Stepwise mutation of a minibinder against a caspase family protein

Target, a caspase family protein from Nonomuraea fuscirosea (possibly one domain of it): MSGGRKALIIANDVYENPSLGRLRSPVQDARALARALGDPGIGGFEVRVVHNEPAYQMAGHIEDFFLDAVPGGLLVLHLSCHGVKSESGELFFAARNTRPNRLGSTAVPADFVQRCMRGSRSRSIVLFLDCLPT

Starting design, an 80-residue minibinder: MKKIKKEFLEDGGKVYKFENGGRTMVLFWFDIDEKISSSSTLKAKLEIIKYVEKNEFKFDIVIFEPKDYSIEELLKIFEK

A model of the two together, with the target as the first chain:
């Protein structure tokens, strides 16, 4: 199937909340990875790169990515963003609108991503967490 | 879940491999004291993808610079 090798690369380096400091070159690194994965001689992936969206859009891209997967495919999800741990110890991935005191409505829970991966029909899934905690 | 440690060819990194019901979770932990360049990280990511594809694993997790998280904490999050 022509859509069997798909990659979604999410890189967030612009945050509305100033407590979420600047990350080292996440957009530059995302572009380098996208070029390598998309190169027919290297990765041969269908690649989508997403930058600096609010949490609901970031989560929507992740959900669509796994729901639209075909059986027998290879999926790569790469997250380059702040990781924020709640008081209960839950990991959240920061989006453009993340407020550290409102993680449930302004960030993407790691548990949500895991559930999307478990629900996918793809044969192989790689998740890269290139994240810094706050 | 059974922990199976297997080191890939990489600079300054350690690889942990975990088995859960016939799936493998691959956890990569780079030693922060050795500092990893952007180009070395790209090569490692490409090698990991190649490894997963060759072995047809469904669920793999790769973590770079997990400075404030232990491997046990990360496994708890993604083991479910």
């Amino acid at each position: 199937m022509s859509g069997g090798r798909k990659a979604l690369i999410i890189a967030n380096d612009v945050y509305e909340n100033p407590s979420l400091g600047r990350l080292r070159s996440p957009v530059q690194d995302a572009r380098a990875l996208a070029r390598a994965l998309g190169d027919p001689g290297i990765g041969g992936f269908e690649v989508r790169v997403v930058h600096n969206e609010p949490a609901y859009q970031m989560a929507g891209h992740i959900e669509d990515f796994f729901l639209d997967a075909v059986p027998g495919g290879l999926l790569v999800l790469h997250l380059s963003c702040h990781g924020v741990k709640s008081e209960s110890g839950e990991l959240f991935f920061a989006a453009r609108n993340t407020r550290p005191n409102r993680l449930g409505s302004t960030a993407v829970p790691a548990d949500f991503v895991q559930r999307c991966m478990r629900g996918s029909r793809s044969r192989s899934i790689v998740l890269f967490l290139d994240c810094l905690p706050t | 879940m059974k922990k199976i440690k297997k080191e890939f060819l990489e600079d300054g990194g350690k690889v942990y491999k975990f088995e859960n019901g016939g799936r493998t979770m691959v956890l990569f932990w780079f030693d922060i004291d050795e500092k990893i360049s952007s180009s070395s990280t790209l090569k490692a990511k490409l090698e990991i993808i190649k490894y997963v594809e060759k072995n047809e694993f469904k669920f793999d997790i790769v973590i770079f610079e997990p400075k404030d998280y232990s491997i046990e904490e990360l496994l708890k999050i993604f083991e479910k």

The site centred on the target strand running from Ser124 to Asp130. In the starting design, the binder's fourth strand paired with it through backbone hydrogen bonds. The binder's first helix covered one side, including target Leu33, Ala36, Phe45, Val76 and Phe128, and its second helix lay on the other, by target Leu91, Gln114 and Leu129. Every structure and outcome described here was computed, and no binding was measured.

Step 1. The mutation F64R replaced a residue in the binder's fourth strand that packed against target Phe128 and formed a backbone hydrogen bond with target Leu129. The variant was less likely to bind, by the model, than the starting design. It could not be placed reliably on the target, so its contacts were unknown. In this design, aromatic packing against Phe128 may have helped hold the end of the strand in place.

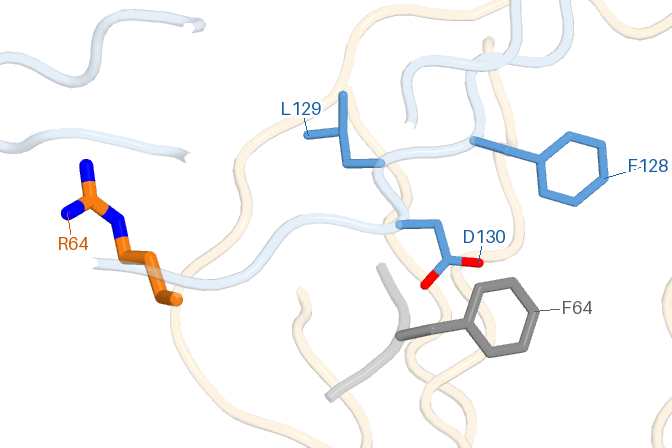
F64R laid onto the earlier design's pose near target Phe128, Leu129 and Asp130, with the old side chain in gray, the new one in orange and target residues in blue. Here and below, any dashes link polar atoms that lie close in one sampled model; only those that persist from model to model count as bonds in the text.

Step 2. K45Q and E56Q were made together. Lys45, in the binder's first helix, had hydrogen-bonded to target His78, packed against His78 and Phe128, and formed a salt bridge with Asp130; the binder's loop residue Glu56 had formed one with target Arg123. Predicted binding was about unchanged, and the starting design remained the current lead. Gln45 kept the His78 hydrogen bond and lay against target Leu33 and Phe128, while Gln56 only grazed Arg123 and Ser124. Binder Phe57 also lost its backbone hydrogen bond to target Ser124. Neither salt bridge appeared essential, although the two mutations could have offset each other.

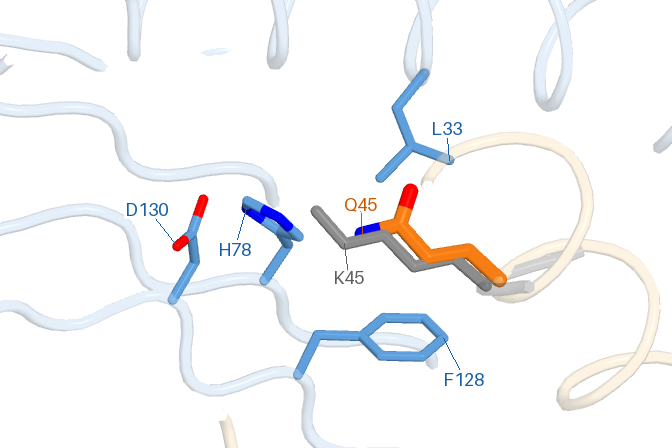
K45Q with target Leu33, His78, Phe128 and Asp130.

Step 3. F64N put a small amide in place of the binder ring that rested on target Phe128. The predicted effect was negative. No dependable arrangement of the complex emerged. As in step 1, a polar replacement may have removed packing that the starting design relied on.

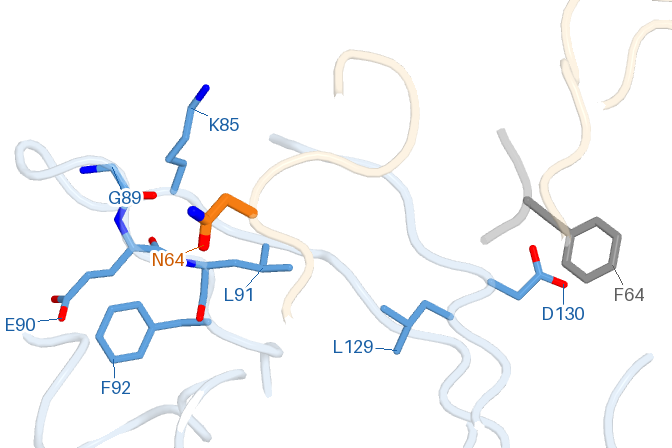
F64N laid onto the earlier design's pose, near target Lys85, Leu91, Leu129 and Asp130.

Step 4. E73N neutralised a residue in the binder's second helix that formed a salt bridge with target Lys85. This gave a poorer predicted binder. Asn73 scarcely reached Lys85, and new packing of binder Tyr69 on target Gly83 and binder Ile77 on target Ala110 did not compensate. Both the charge and the length of glutamate probably suited this lysine.

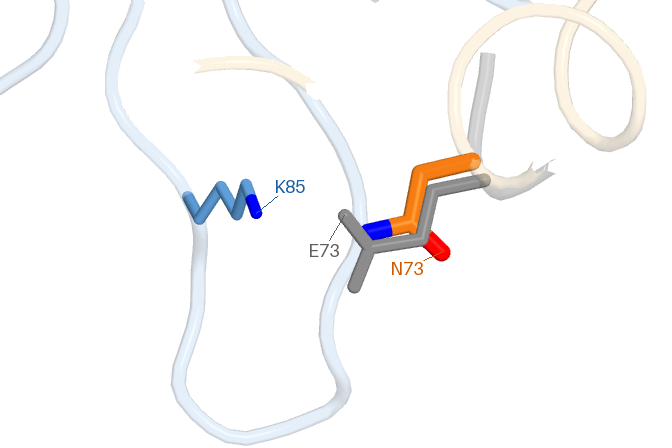
E73N with target Lys85.

Step 5. F78Q altered the binder's second helix, where Phe78 packed against target Gln114, Leu127 and Leu129 and made a backbone hydrogen bond to Gln114. By the model, the variant was less likely to bind. Its position on the target was too uncertain for contacts to be read. A polar amide would be expected to cover the two leucines less well than a broad hydrophobic ring.

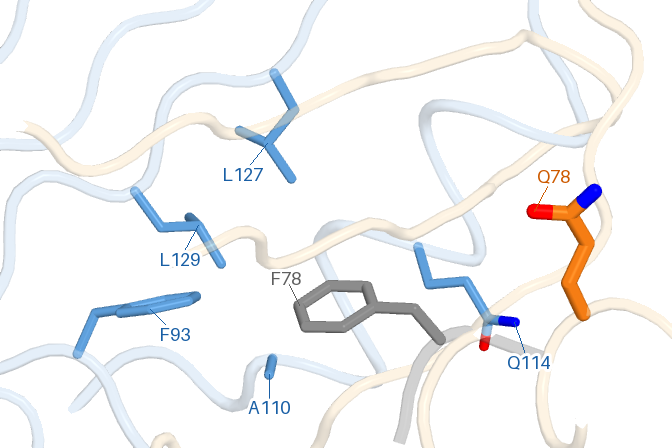
F78Q laid onto the earlier design's pose, near target Gln114, Leu127 and Leu129.

Step 6. E65N changed the loop after the binder's fourth strand, where Glu65 made only glancing contact with target Cys131. The variant was a better predicted binder and became the current lead. Asn65 packed against target Leu132 and Pro133; in the second helix, binder Ile77 gained contact with target Ala110 and binder Phe78 with target Met117. A shorter, uncharged side chain may have settled more easily against this nonpolar end of the target.

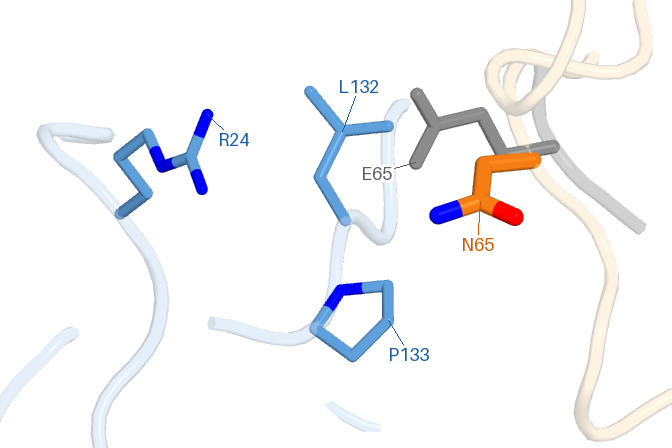
E65N with target Arg24, Leu132 and Pro133.

Step 7. L46K introduced a charge into the binder's first helix, at a leucine that lay against target Ala36 and Ile42. The predicted effect was negative relative to the current lead. Lys46 left Ile42 and barely met Ala36. Elsewhere, binder Ser38 gained a hydrogen bond to target Asp29, while the salt bridge from binder Glu56 to target Arg123 was lost. The likeliest cause was that lysine fitted the hydrophobic patch poorly.

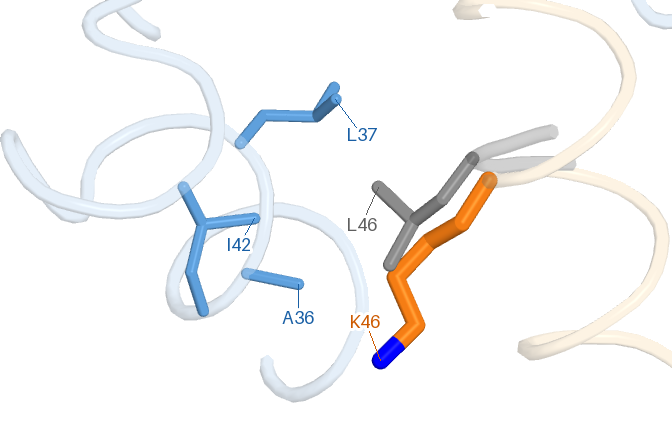
L46K with target Ala36, Leu37 and Ile42.

Step 8. I61L exchanged isomers in the binder's fourth strand, where Ile61 only brushed target Leu127 and Leu129. The model found binding about as likely as before, and the mutation was not kept. Leu61 packed against both leucines, so closer contact alone was evidently not enough. Either aliphatic side chain seemed acceptable here.

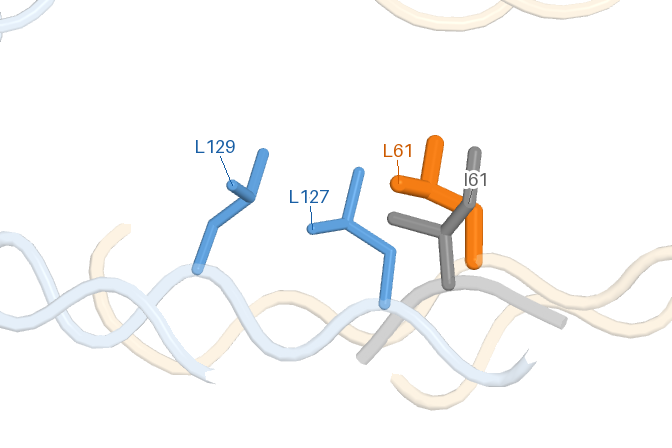
I61L with target Leu127 and Leu129.

Step 9. K45H replaced the binder lysine that contacted target His78 and Phe128 and paired with Asp130. The result was a far poorer predicted binder. His45 still hydrogen-bonded to His78 and packed against Leu33, His78 and Phe128, but lacked the salt bridge. Binder Glu56 also lost its salt bridge to target Arg123, and binder Phe78 its contact with target Met117. Lost charge alone was an unlikely explanation, since the variant in step 2 had tolerated it. A rigid ring may have fitted worse than flexible lysine or glutamine, though the contacts did not account for so large a drop.

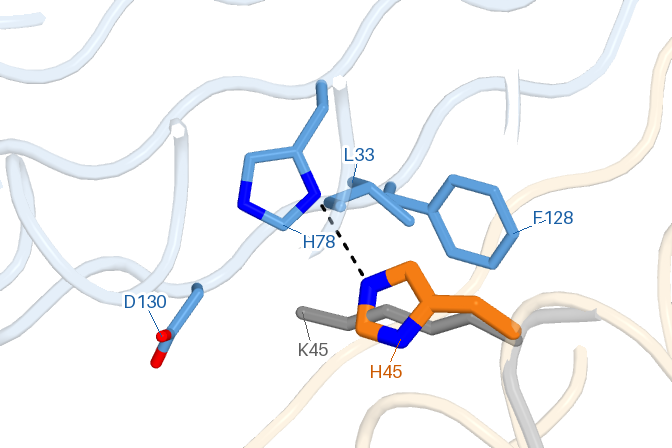
K45H with target Leu33, His78, Phe128 and Asp130.

Step 10. D60A and K80R were introduced together. Binder Asp60, in the fourth strand, made backbone hydrogen bonds with target Ile125 and Leu127, and the binder's terminal Lys80 made one to target Arg118. The double mutant was more likely to bind, by the model, and both mutations passed into the current lead. Ala60 kept the strand pairing and added packing against target Val126, while Arg80 formed a salt bridge with target Asp111. Removing a carboxylate from beside a hydrophobic strand and adding a charge pair were both plausible benefits, and this step could not separate them.

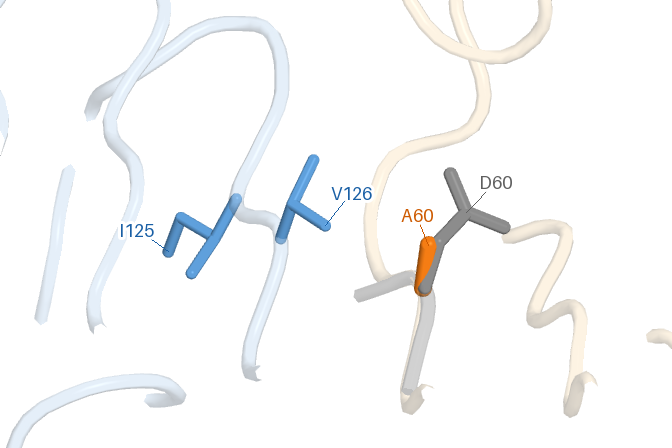
D60A with target Ile125 and Val126.

Step 11. I49V and F64Y were combined. Ile49, in the binder's first helix, packed against target Phe45, Val76 and Phe128; binder Phe64 now lay against target Asp130 and retained its backbone bond to Leu129. The predicted effect was neutral, and neither mutation was retained. Val49 and Tyr64 reproduced these contacts, and binder Leu46 additionally reached target Leu37. The pair was probably tolerated because each mutation largely preserved the side chain's character.

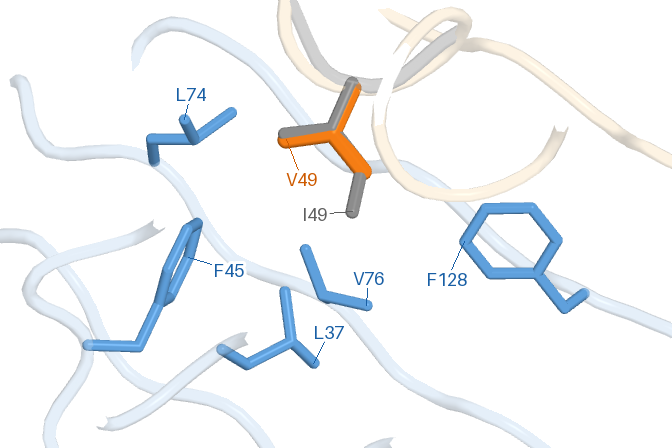
I49V with target Leu37, Phe45, Leu74, Val76 and Phe128.

Step 12. R80A shortened the binder's last residue, which had been paired with target Asp111. The variant was neither a better nor a poorer predicted binder, so Arg80 stayed. Ala80 made only faint contact with target Gln114 and Arg118, and binder Phe64 regained packing on target Phe128. The salt bridge thus appeared dispensable, which pointed indirectly to D60A as the more useful mutation of step 10.

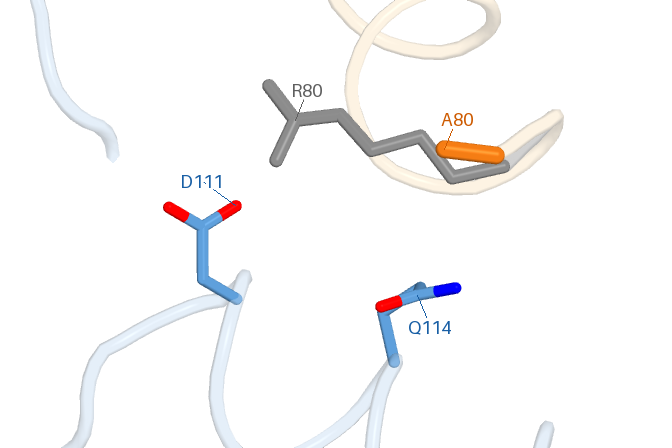
R80A with target Asp111 and Gln114.

Step 13. T24L changed a residue in the binder's third strand that had no persistent contact with the target. The predicted effect was positive, and this variant became the current lead. Leu24 also stayed clear of the target. Binder Lys67 gained packing on target Pro133, while binder Glu56 lost its contacts with target Arg123. These shifts did not readily explain the gain, which may have arisen within the binder's own fold.

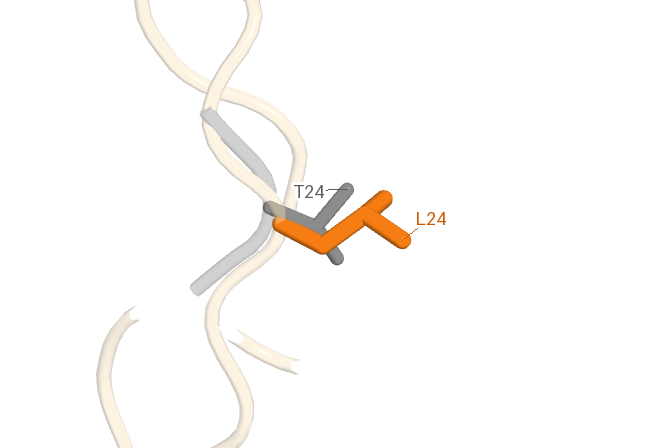
T24L, with no target residue close enough to be drawn.

Step 14. A44L enlarged a residue in the binder's first helix that did not steadily touch the target. Predicted binding stayed about level, and the current lead was unchanged. Leu44 found no lasting target contact either, so its extra hydrophobic surface presumably added nothing to the interface.

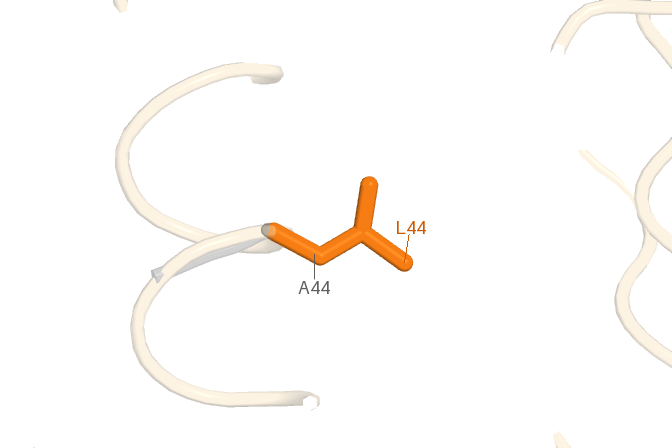
A44L, with no target residue near enough to be shown.

Step 15. F64R, the mutation of step 1, was applied to the current lead. Here binder Phe64 packed against target Asp130 and made backbone hydrogen bonds with target Leu129 and Cys131. This time the variant was more likely to bind, by the model, and it became the current lead. Arg64 kept the Leu129 bond and the packing on Asp130, and added a salt bridge to that aspartate. Binder Ile48 gained contact with target Phe128, and the second helix exchanged several contacts. The reversal suggested a dependence on the surrounding design: once the ring was no longer packing steadily on Phe128, it may have been expendable, leaving arginine free to exploit the nearby negative charge.

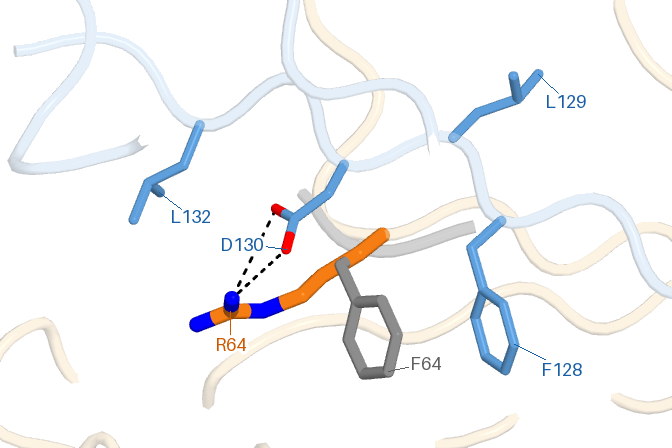
F64R with target Phe128, Leu129, Asp130 and Leu132.

Step 16. F59R replaced an aromatic residue in the binder's fourth strand that packed against target Met117, Arg118 and Ile125. A poorer predicted binder resulted, and the mutation was dropped. Arg59 hydrogen-bonded to the Met117 backbone but packed only on Ile125, and binder Lys58 lost its hydrogen bond to the backbone of target Ser122. The new bond probably could not make up for the ring's packing, and a positive charge near target Arg118 and Arg123 may have been unfavourable.

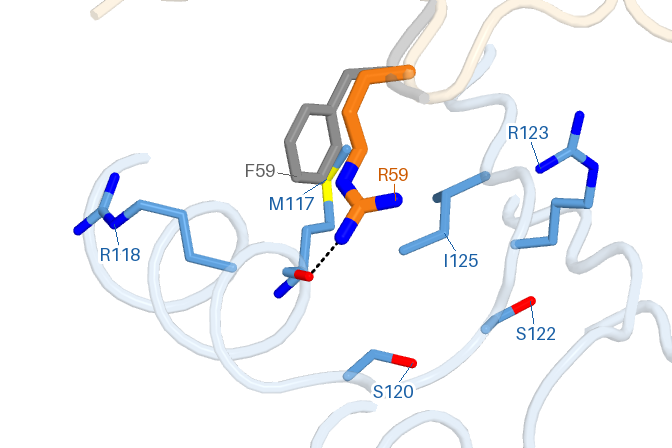
F59R with target Met117, Arg118, Arg123 and Ile125.

Step 17. I63N placed an amide in the binder's fourth strand, where Ile63 rested on target Leu129. The predicted effect was strongly negative. Asn63 hardly touched Leu129, and neighbouring contacts rearranged: binder Tyr69 gained packing on Leu129 and lost it on target Lys85, while binder Phe78 left target Leu91. Isoleucine may have supported both the strand and the packing around it, a role ill suited to polar asparagine with its low strand propensity.

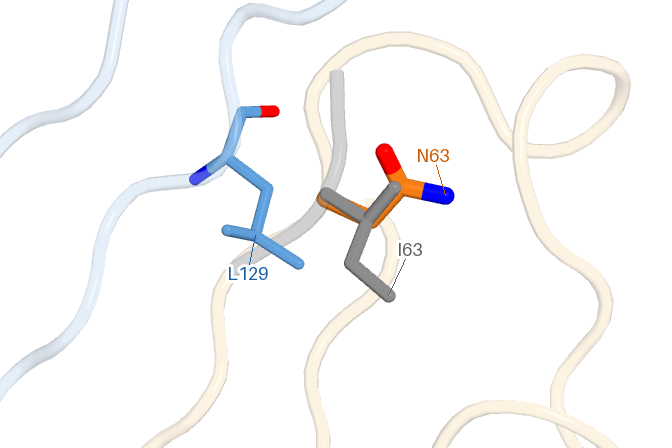
I63N with target Leu129.

The best design overall came from step 15 and carried T24L, D60A, F64R, E65N and K80R. It was a far better predicted binder than the starting design, and its interface was modelled with confidence.

Final design: MKKIKKEFLEDGGKVYKFENGGRLMVLFWFDIDEKISSSSTLKAKLEIIKYVEKNEFKFAIVIRNPKDYSIEELLKIFER

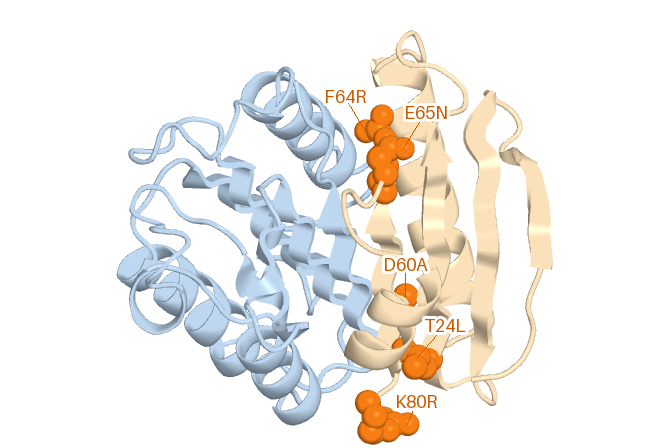
The whole final complex, with the target in pale blue, the binder in pale orange and the side chains that differ from the start as orange spheres.

The predictions favoured a binder that paired its backbone with target Ile125, Leu127 and Leu129 and covered both sides of that strand with hydrophobic residues. On one side, binder Phe59 lay against target Met117 and Ile125, binder Ile63 against target Leu129, and binder Phe78 against target Leu91, Gln114 and Leu129. On the other, binder Leu46 covered target Ala36 and Ile42, and an aliphatic residue at binder position 49 met target Phe45, Val76 and Phe128. Alanine at binder position 60 appeared to suit target Val126, though it was only introduced as part of a pair.

Among the binder's polar positions, the model favoured Glu73 opposite target Lys85, neutral Asn65 over glutamate, and a flexible residue at position 45 beside target His78. Arginine at position 64 suited target Asp130 only in the later design; in the starting design phenylalanine was preferred. The salt bridges from binder positions 56 and 80 seemed optional, and Leu24 helped without touching the target. The changes to avoid, by these predictions, were the polar or charged replacements at binder positions 46, 59, 63 and 78, loss of the acid at 73, and histidine at 45, with I63N and K45H the most costly.